The starting design was a nanobody set against an SgcJ/EcaC family oxidoreductase from a Betaproteobacteria bacterium.

Target sequence: MSAFREALGRHLLAIEERDLDALAATVAPDGVLLVMADGRLVRSTEEFLRTHREWFAMKNWRLEVKPVHVYESAALGVALLHLEYREHPPDRPPTRQLSLLTLVFQNRNGKWLMFQDQNTPIQK

Starting nanobody: QVQLVESGGGLVQAGGSLRLSCAASGFTVSDYDNRWYRQAPGKEREWVAAIEFYDDEIYYADSVKGRFTISRDNAKNTVYLQMNSLKPEDTAVYYCNVFRRLSPFLAGDYWGQGTQVTVSA

Co-folded model of the target and the binder:
């Protein structure tokens, strides 16, 4: 398993475990670009982590991830992932969201760090 | 401009039936989860029925199963709640809601104004 694929695995596991410190260790500390489902942009690592902290504090969700496509070069790694996100808070009916997630990692002297995250909702 | 308008509420005797309608404008109801909630005086609002966006799976709260039926007419852009075998405990303001989670940080969530249902003994 390549160093890129190991970093990708740690990133996804941190989300599954709601481990913000582990997530932060896999992202570029000097800036990330998050492209949100409605087209808004988050341009700072601090804001990226703040939004994930808020999400990880929510209890009634689970996420299933399946790889669709992976590209790797010496400098960049790109993963396209199918996400199934489910919520069932006790006071609301169940709901789900299907999306495609693109994560881009950059090789920084042997350390692979995520610097772009883009989520595209799937229509029915 | 997004709008949901409920109608069909009223006074009915126990054992009776009512049909609620929720007419939508400014968006398409089938692009969302479609939901009915109710709120009795002095109580928290509770969901009663829902149609899920992706595969139209239908859910009911235990208190209404077998008595209430949610449905949707896409041509009229309208969601319905057929309420049969009504009990005094069903007395509440009934709200139509549409909901779609787009990300953990973003959802569409729209509510109607409510319609009163009163079930007398």

Residues are numbered sequentially along each chain, without an antibody numbering scheme. All structures and binding outcomes here were computed, and none was measured.

The nanobody's CDR2 lay along the target strand carrying Arg96, Gln97 and Leu98 and reached the C-terminal Lys124. CDR1, CDR2 and the framework cradled the target loop around Pro93, while CDR3 stretched from the target's Glu87 to the helix bearing Trp55. Every mutation below was made in the nanobody, on the best design so far, called the working design.

## Step 1: Asp56Gly and Leu106Glu

Asp56 in CDR2 formed a salt bridge with target Lys124, and Leu106 in CDR3 rested against target Asp38. Mutating both scored far below the starting design, with no reliable binding mode. Losing the salt bridge may have mattered, but the two effects could not be separated.

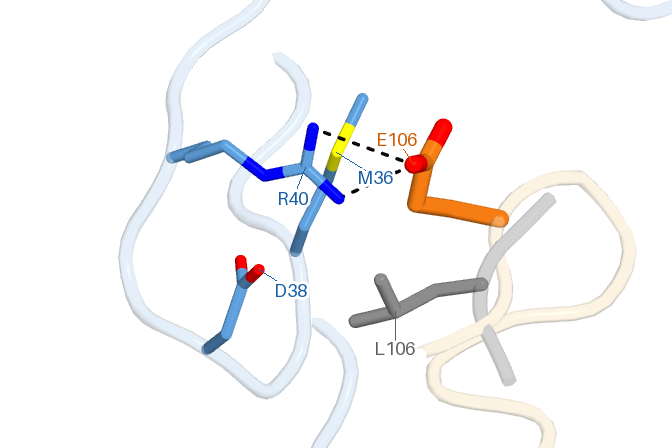
Leu106Glu beside target Met36, Asp38 and Arg40, with the old side chain gray, the new orange and the target blue. These views use one predicted model apiece and draw its polar contacts as dashes; the text follows the consensus of the predictions, so the two can differ.

## Step 2: Glu52Tyr and Asp56Gln

These CDR2 acids paired with target Arg96 and Lys124, respectively. Replacing them was expected to hurt badly, and the nanobody could not be placed with confidence. Neutral side chains probably complemented this positive patch poorly.

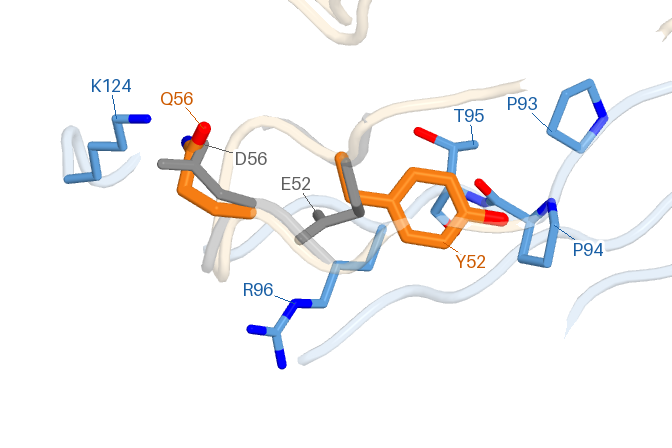
Glu52Tyr and Asp56Gln, overlaid on the earlier pose, near target Arg96 and Lys124.

## Step 3: Gly108Lys

Gly108 in CDR3 had no lasting contact with the target. The mutant scored above the starting design and became the working design. Lysine made no steady contact either, so any benefit was presumably indirect, perhaps a less flexible loop.

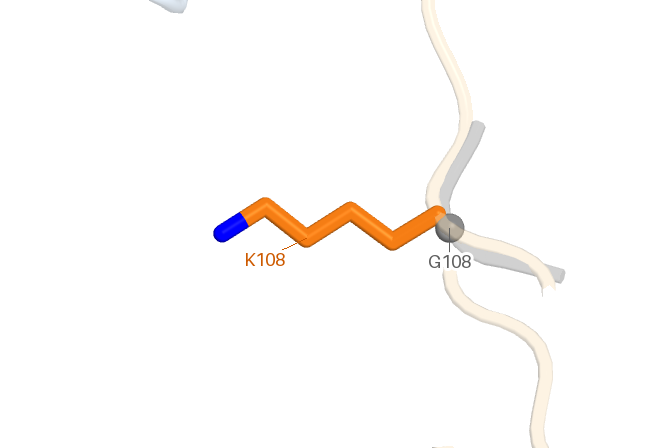
Gly108Lys, with no target residue close enough to draw.

## Step 4: Phe53Leu and Arg101His

Phe53 in CDR2 touched target Lys124 and made a backbone hydrogen bond with it. Arg101 in CDR3 lay against target Tyr85 and Gln97 and formed a salt bridge with Glu87. This pair scored below the working design. Leucine preserved the Lys124 contacts, while histidine offered Glu87 a hydrogen bond in place of the salt bridge, a plausible source of the loss.

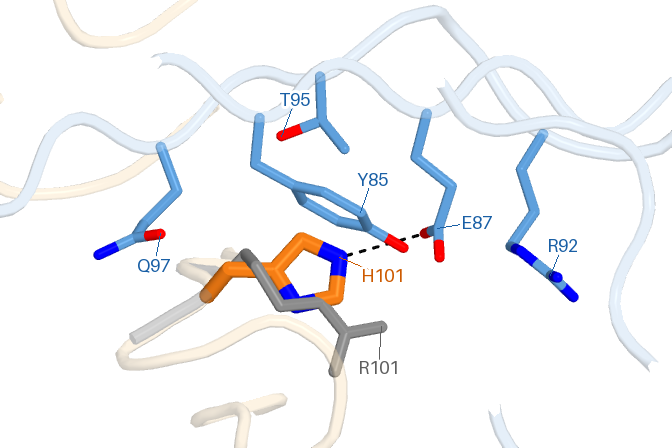
Arg101His among target Tyr85, Glu87 and Gln97.

## Step 5: Phe105Tyr

Phe105 in CDR3 nestled against target Thr51, His52 and Trp55. Adding a hydroxyl was expected to hurt. Tyrosine hydrogen-bonded to the Thr51 backbone and reached target Met36 and Met58, but left His52, and neighboring nanobody residues lost target Pro121 and Ala37. Accommodating the polar group may have shifted the loop.

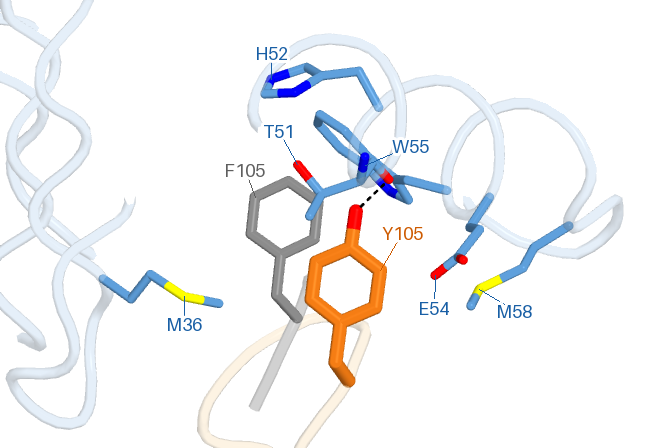
Phe105Tyr beside target Thr51, His52 and Trp55.

## Step 6: Tyr59Asn and Arg101Tyr

Tyr59 in CDR2 leaned on target Pro94, and Arg101 supplied the charge opposite target Glu87. The double mutant fell far below the working design and yielded no dependable pose. Losing the ring, the charge or both could have been responsible.

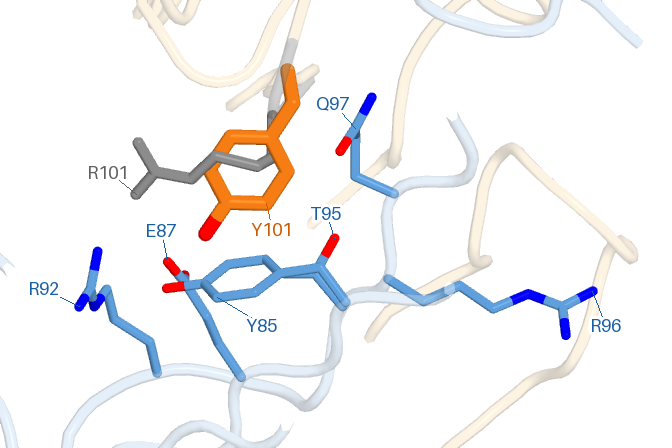
Arg101Tyr, overlaid on the earlier pose, near target Tyr85, Glu87 and Gln97.

## Step 7: Pro104Phe

Pro104 in CDR3 sat against target Trp55 and Tyr85. Phenylalanine scored below it. The larger ring met the same partners, while nanobody Leu106 lost target Ala37, suggesting that proline's compactness or rigidity suited this turn better.

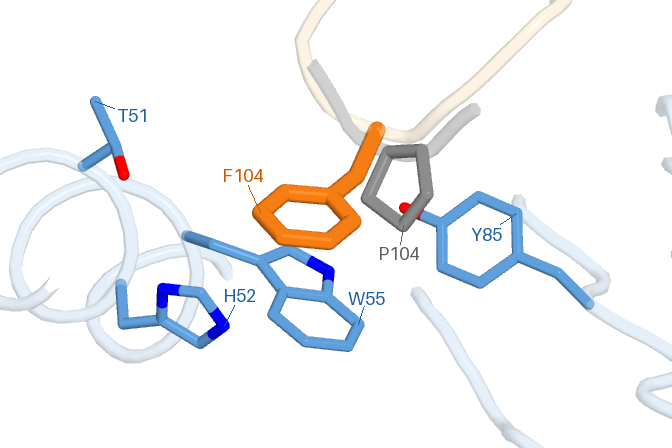
Pro104Phe next to target Trp55 and Tyr85.

## Step 8: Arg35Lys

Arg35 in CDR1 lay against target Pro93. The swap was expected to hurt severely, and no trustworthy pose emerged. The contacts did not explain so large a response to a mutation that kept the charge.

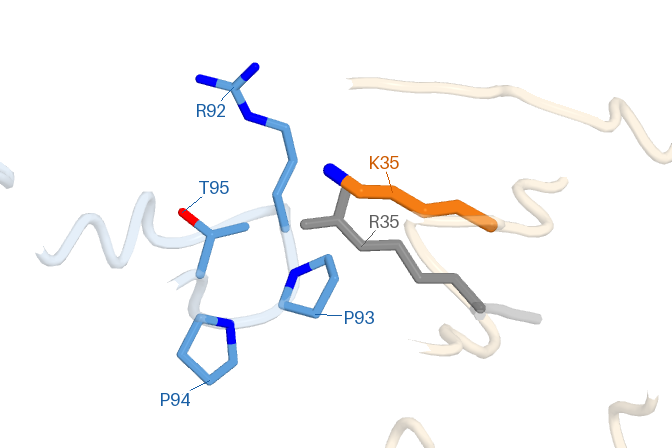
Arg35Lys by target Arg92, Pro93 and Thr95.

## Step 9: Arg101Gln

This mutation isolated Arg101, the partner of target Glu87. It scored below the working design. Glutamine still touched target Tyr85 and Gln97, but the salt bridge vanished, as did the links from nanobody Asp33 and Glu52 to target Thr95 and Arg96. Positive charge appeared to matter here.

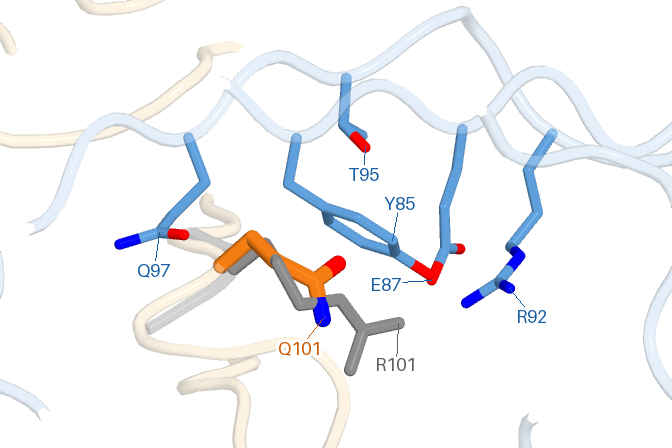
Arg101Gln among target Tyr85, Glu87 and Gln97.

## Step 10: Ser103Gly and Leu106Lys

In CDR3, Ser103 only grazed target Gln97, and Leu106 touched target Ala37 and Asp38. The variant scored about level with the working design and was not kept. Gly103 took over a backbone hydrogen bond to Gln97 from nanobody Leu102, and Lys106 touched Asp38 without forming a salt bridge. Gains and losses seemed to cancel.

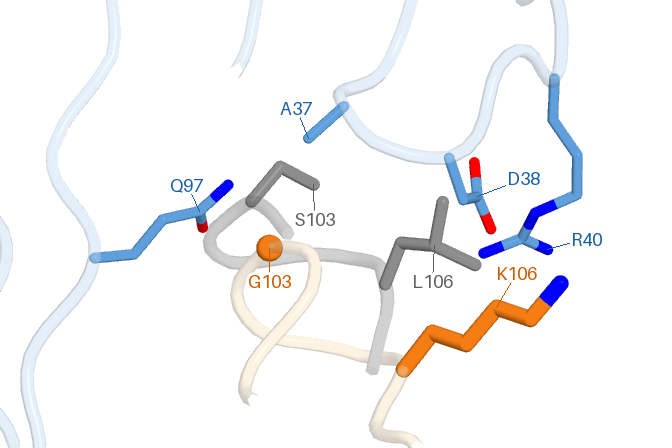
Ser103Gly and Leu106Lys near target Ala37, Asp38 and Gln97.

## Step 11: Arg35Ile

Arg35, resting on target Pro93, was here exchanged for a branched hydrocarbon side chain. This was expected to make little difference, and arginine stayed. Isoleucine still met Pro93, while nanobody Asn97, Phe99 and Asp109 picked up target Arg92. Position 35 apparently needed no positive charge, which left the lysine result unexplained.

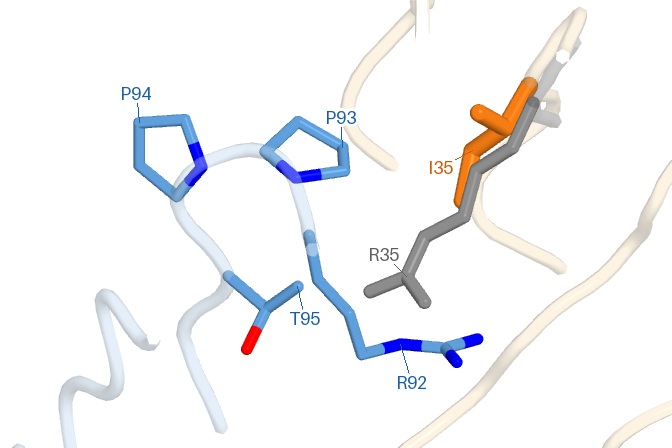
Arg35Ile by target Arg92 and Pro93.

## Step 12: Phe53Val and Tyr59Arg

These CDR2 rings contacted target Lys124 and Pro94, respectively. Without them the design scored far lower and had no convincing placement. Lost packing, or added positive charge near an already basic surface, might account for it.

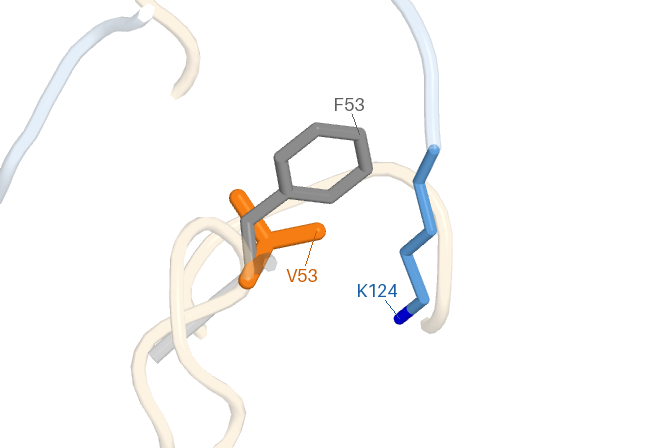
Phe53Val, overlaid on the earlier pose, beside target Lys124.

## Step 13: Tyr59Gly and Phe105Leu

Tyr59 covered target Pro94, and Phe105 lay on the target's Trp55 helix. Shrinking both was expected to hurt greatly. Leucine kept the helix contacts and added target Leu34, but glycine no longer held Pro94, and contacts with target Arg92, Thr95 and Arg96 disappeared elsewhere. That pattern pointed toward position 59 without proving it.

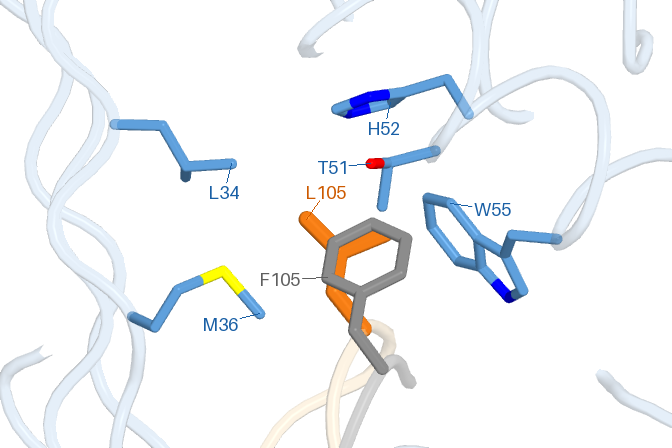
Phe105Leu among target Leu34, Thr51, His52 and Trp55.

## Step 14: Tyr59Phe and Leu106Glu

Tyr59 met target Pro94, while Leu106 bordered target Ala37 and Asp38. The pair scored above the working design and replaced it. Phenylalanine retained Pro94. Glutamate lay against target Met36 and Ala37 and hydrogen-bonded to the backbone of Ala37 and Asp38, perhaps outweighing repulsion from the Asp38 side chain. Neither mutation could be credited alone, but step 1 now looked more attributable to losing Asp56.

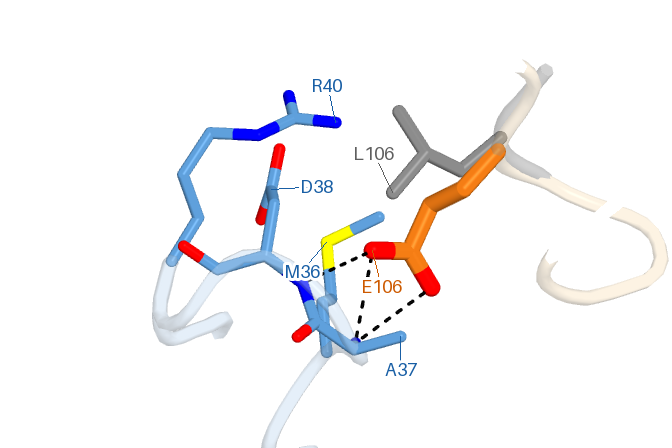
Leu106Glu against target Met36, Ala37 and Asp38.

## Step 15: Tyr54Glu and Phe59Leu

Tyr54 in CDR2 spanned target Arg96, Gln97 and Leu98 and hydrogen-bonded to the backbone of Leu98 and Ile122; Phe59 touched target Pro94. The result lay far below the working design. Both replacements kept their packing partners, but the Ile122 bond was lost, along with other residues' links to target Thr95, Arg96 and Lys124. The smaller side chains probably supported this face less well.

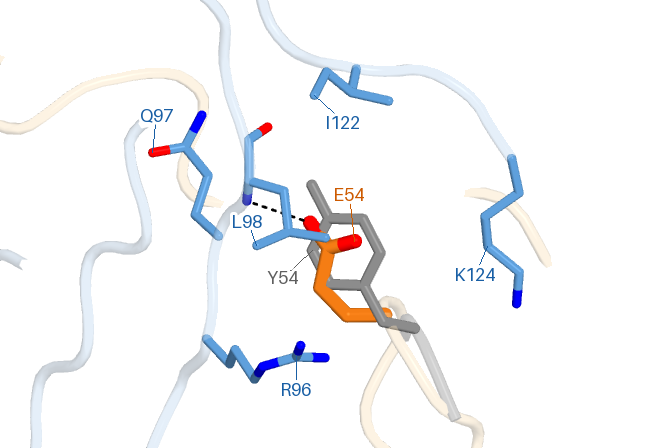
Tyr54Glu near target Arg96, Gln97, Leu98 and Ile122.

## Step 16: Arg101Lys

Arg101 still joined target Glu87, Tyr85 and Gln97. Lysine scored much the same and was not adopted. It gave up Tyr85 but kept Gln97 and the Glu87 salt bridge, supporting the inference that charge mattered most here.

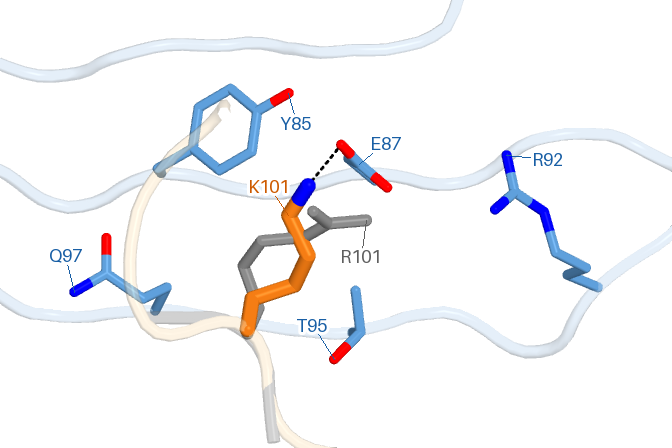
Arg101Lys among target Tyr85, Glu87 and Gln97.

## Step 17: Asn34Pro and Asp109Glu

Neither Asn34 in CDR1 nor Asp109 in CDR3 touched the target consistently. Together the mutations were expected to help, and both were kept. The new residues also made no steady contact, but nanobody Arg35 and Arg101 engaged target Thr95, while Ser30, Asp33 and Glu52 lost polar links. A subtle reshaping of the loops was possible, though the contacts gave no clear explanation.

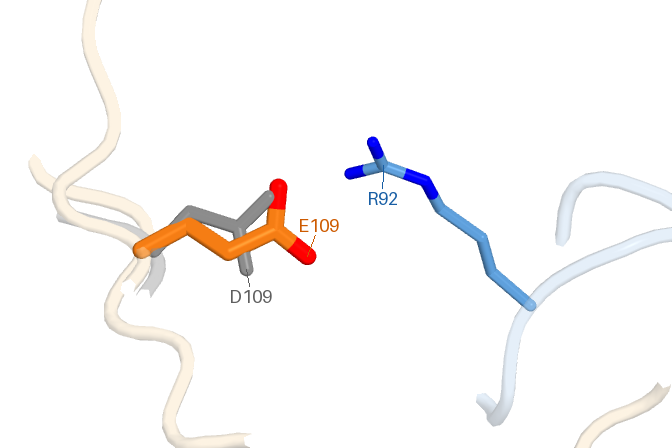
Asp109Glu near target Arg92.

## The resulting design

The best design carried Asn34Pro, Tyr59Phe, Leu106Glu, Gly108Lys and Asp109Glu. It scored far above the start, with a confidently predicted interface.

Final nanobody: QVQLVESGGGLVQAGGSLRLSCAASGFTVSDYDPRWYRQAPGKEREWVAAIEFYDDEIFYADSVKGRFTISRDNAKNTVYLQMNSLKPEDTAVYYCNVFRRLSPFEAKEYWGQGTQVTVSA

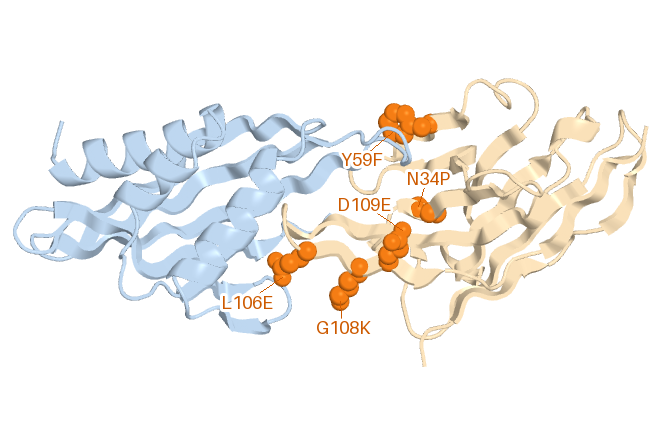
The final complex, with the target pale blue, the nanobody pale orange and mutated side chains as orange spheres.

The predictions favored a nanobody with acidic Asp55 and Asp56 facing target Arg96 and Lys124, and arginine or lysine at 101 opposite target Glu87. They favored Tyr54 along the target strand, an aromatic ring at 59 over target Pro94, and Pro104 and Phe105 against target Trp55. Glutamate at 106 suited the target backbone at Ala37 and Asp38, and positions without steady contacts also offered gains. The evidence at 54, 56, 59 and 106 came only from paired mutations, and Asp55 was never varied.

The predictions argued against neutralizing the CDR2 acids or position 101, stripping the CDR2 rings, enlarging Pro104, adding a hydroxyl to Phe105 or placing lysine at 35.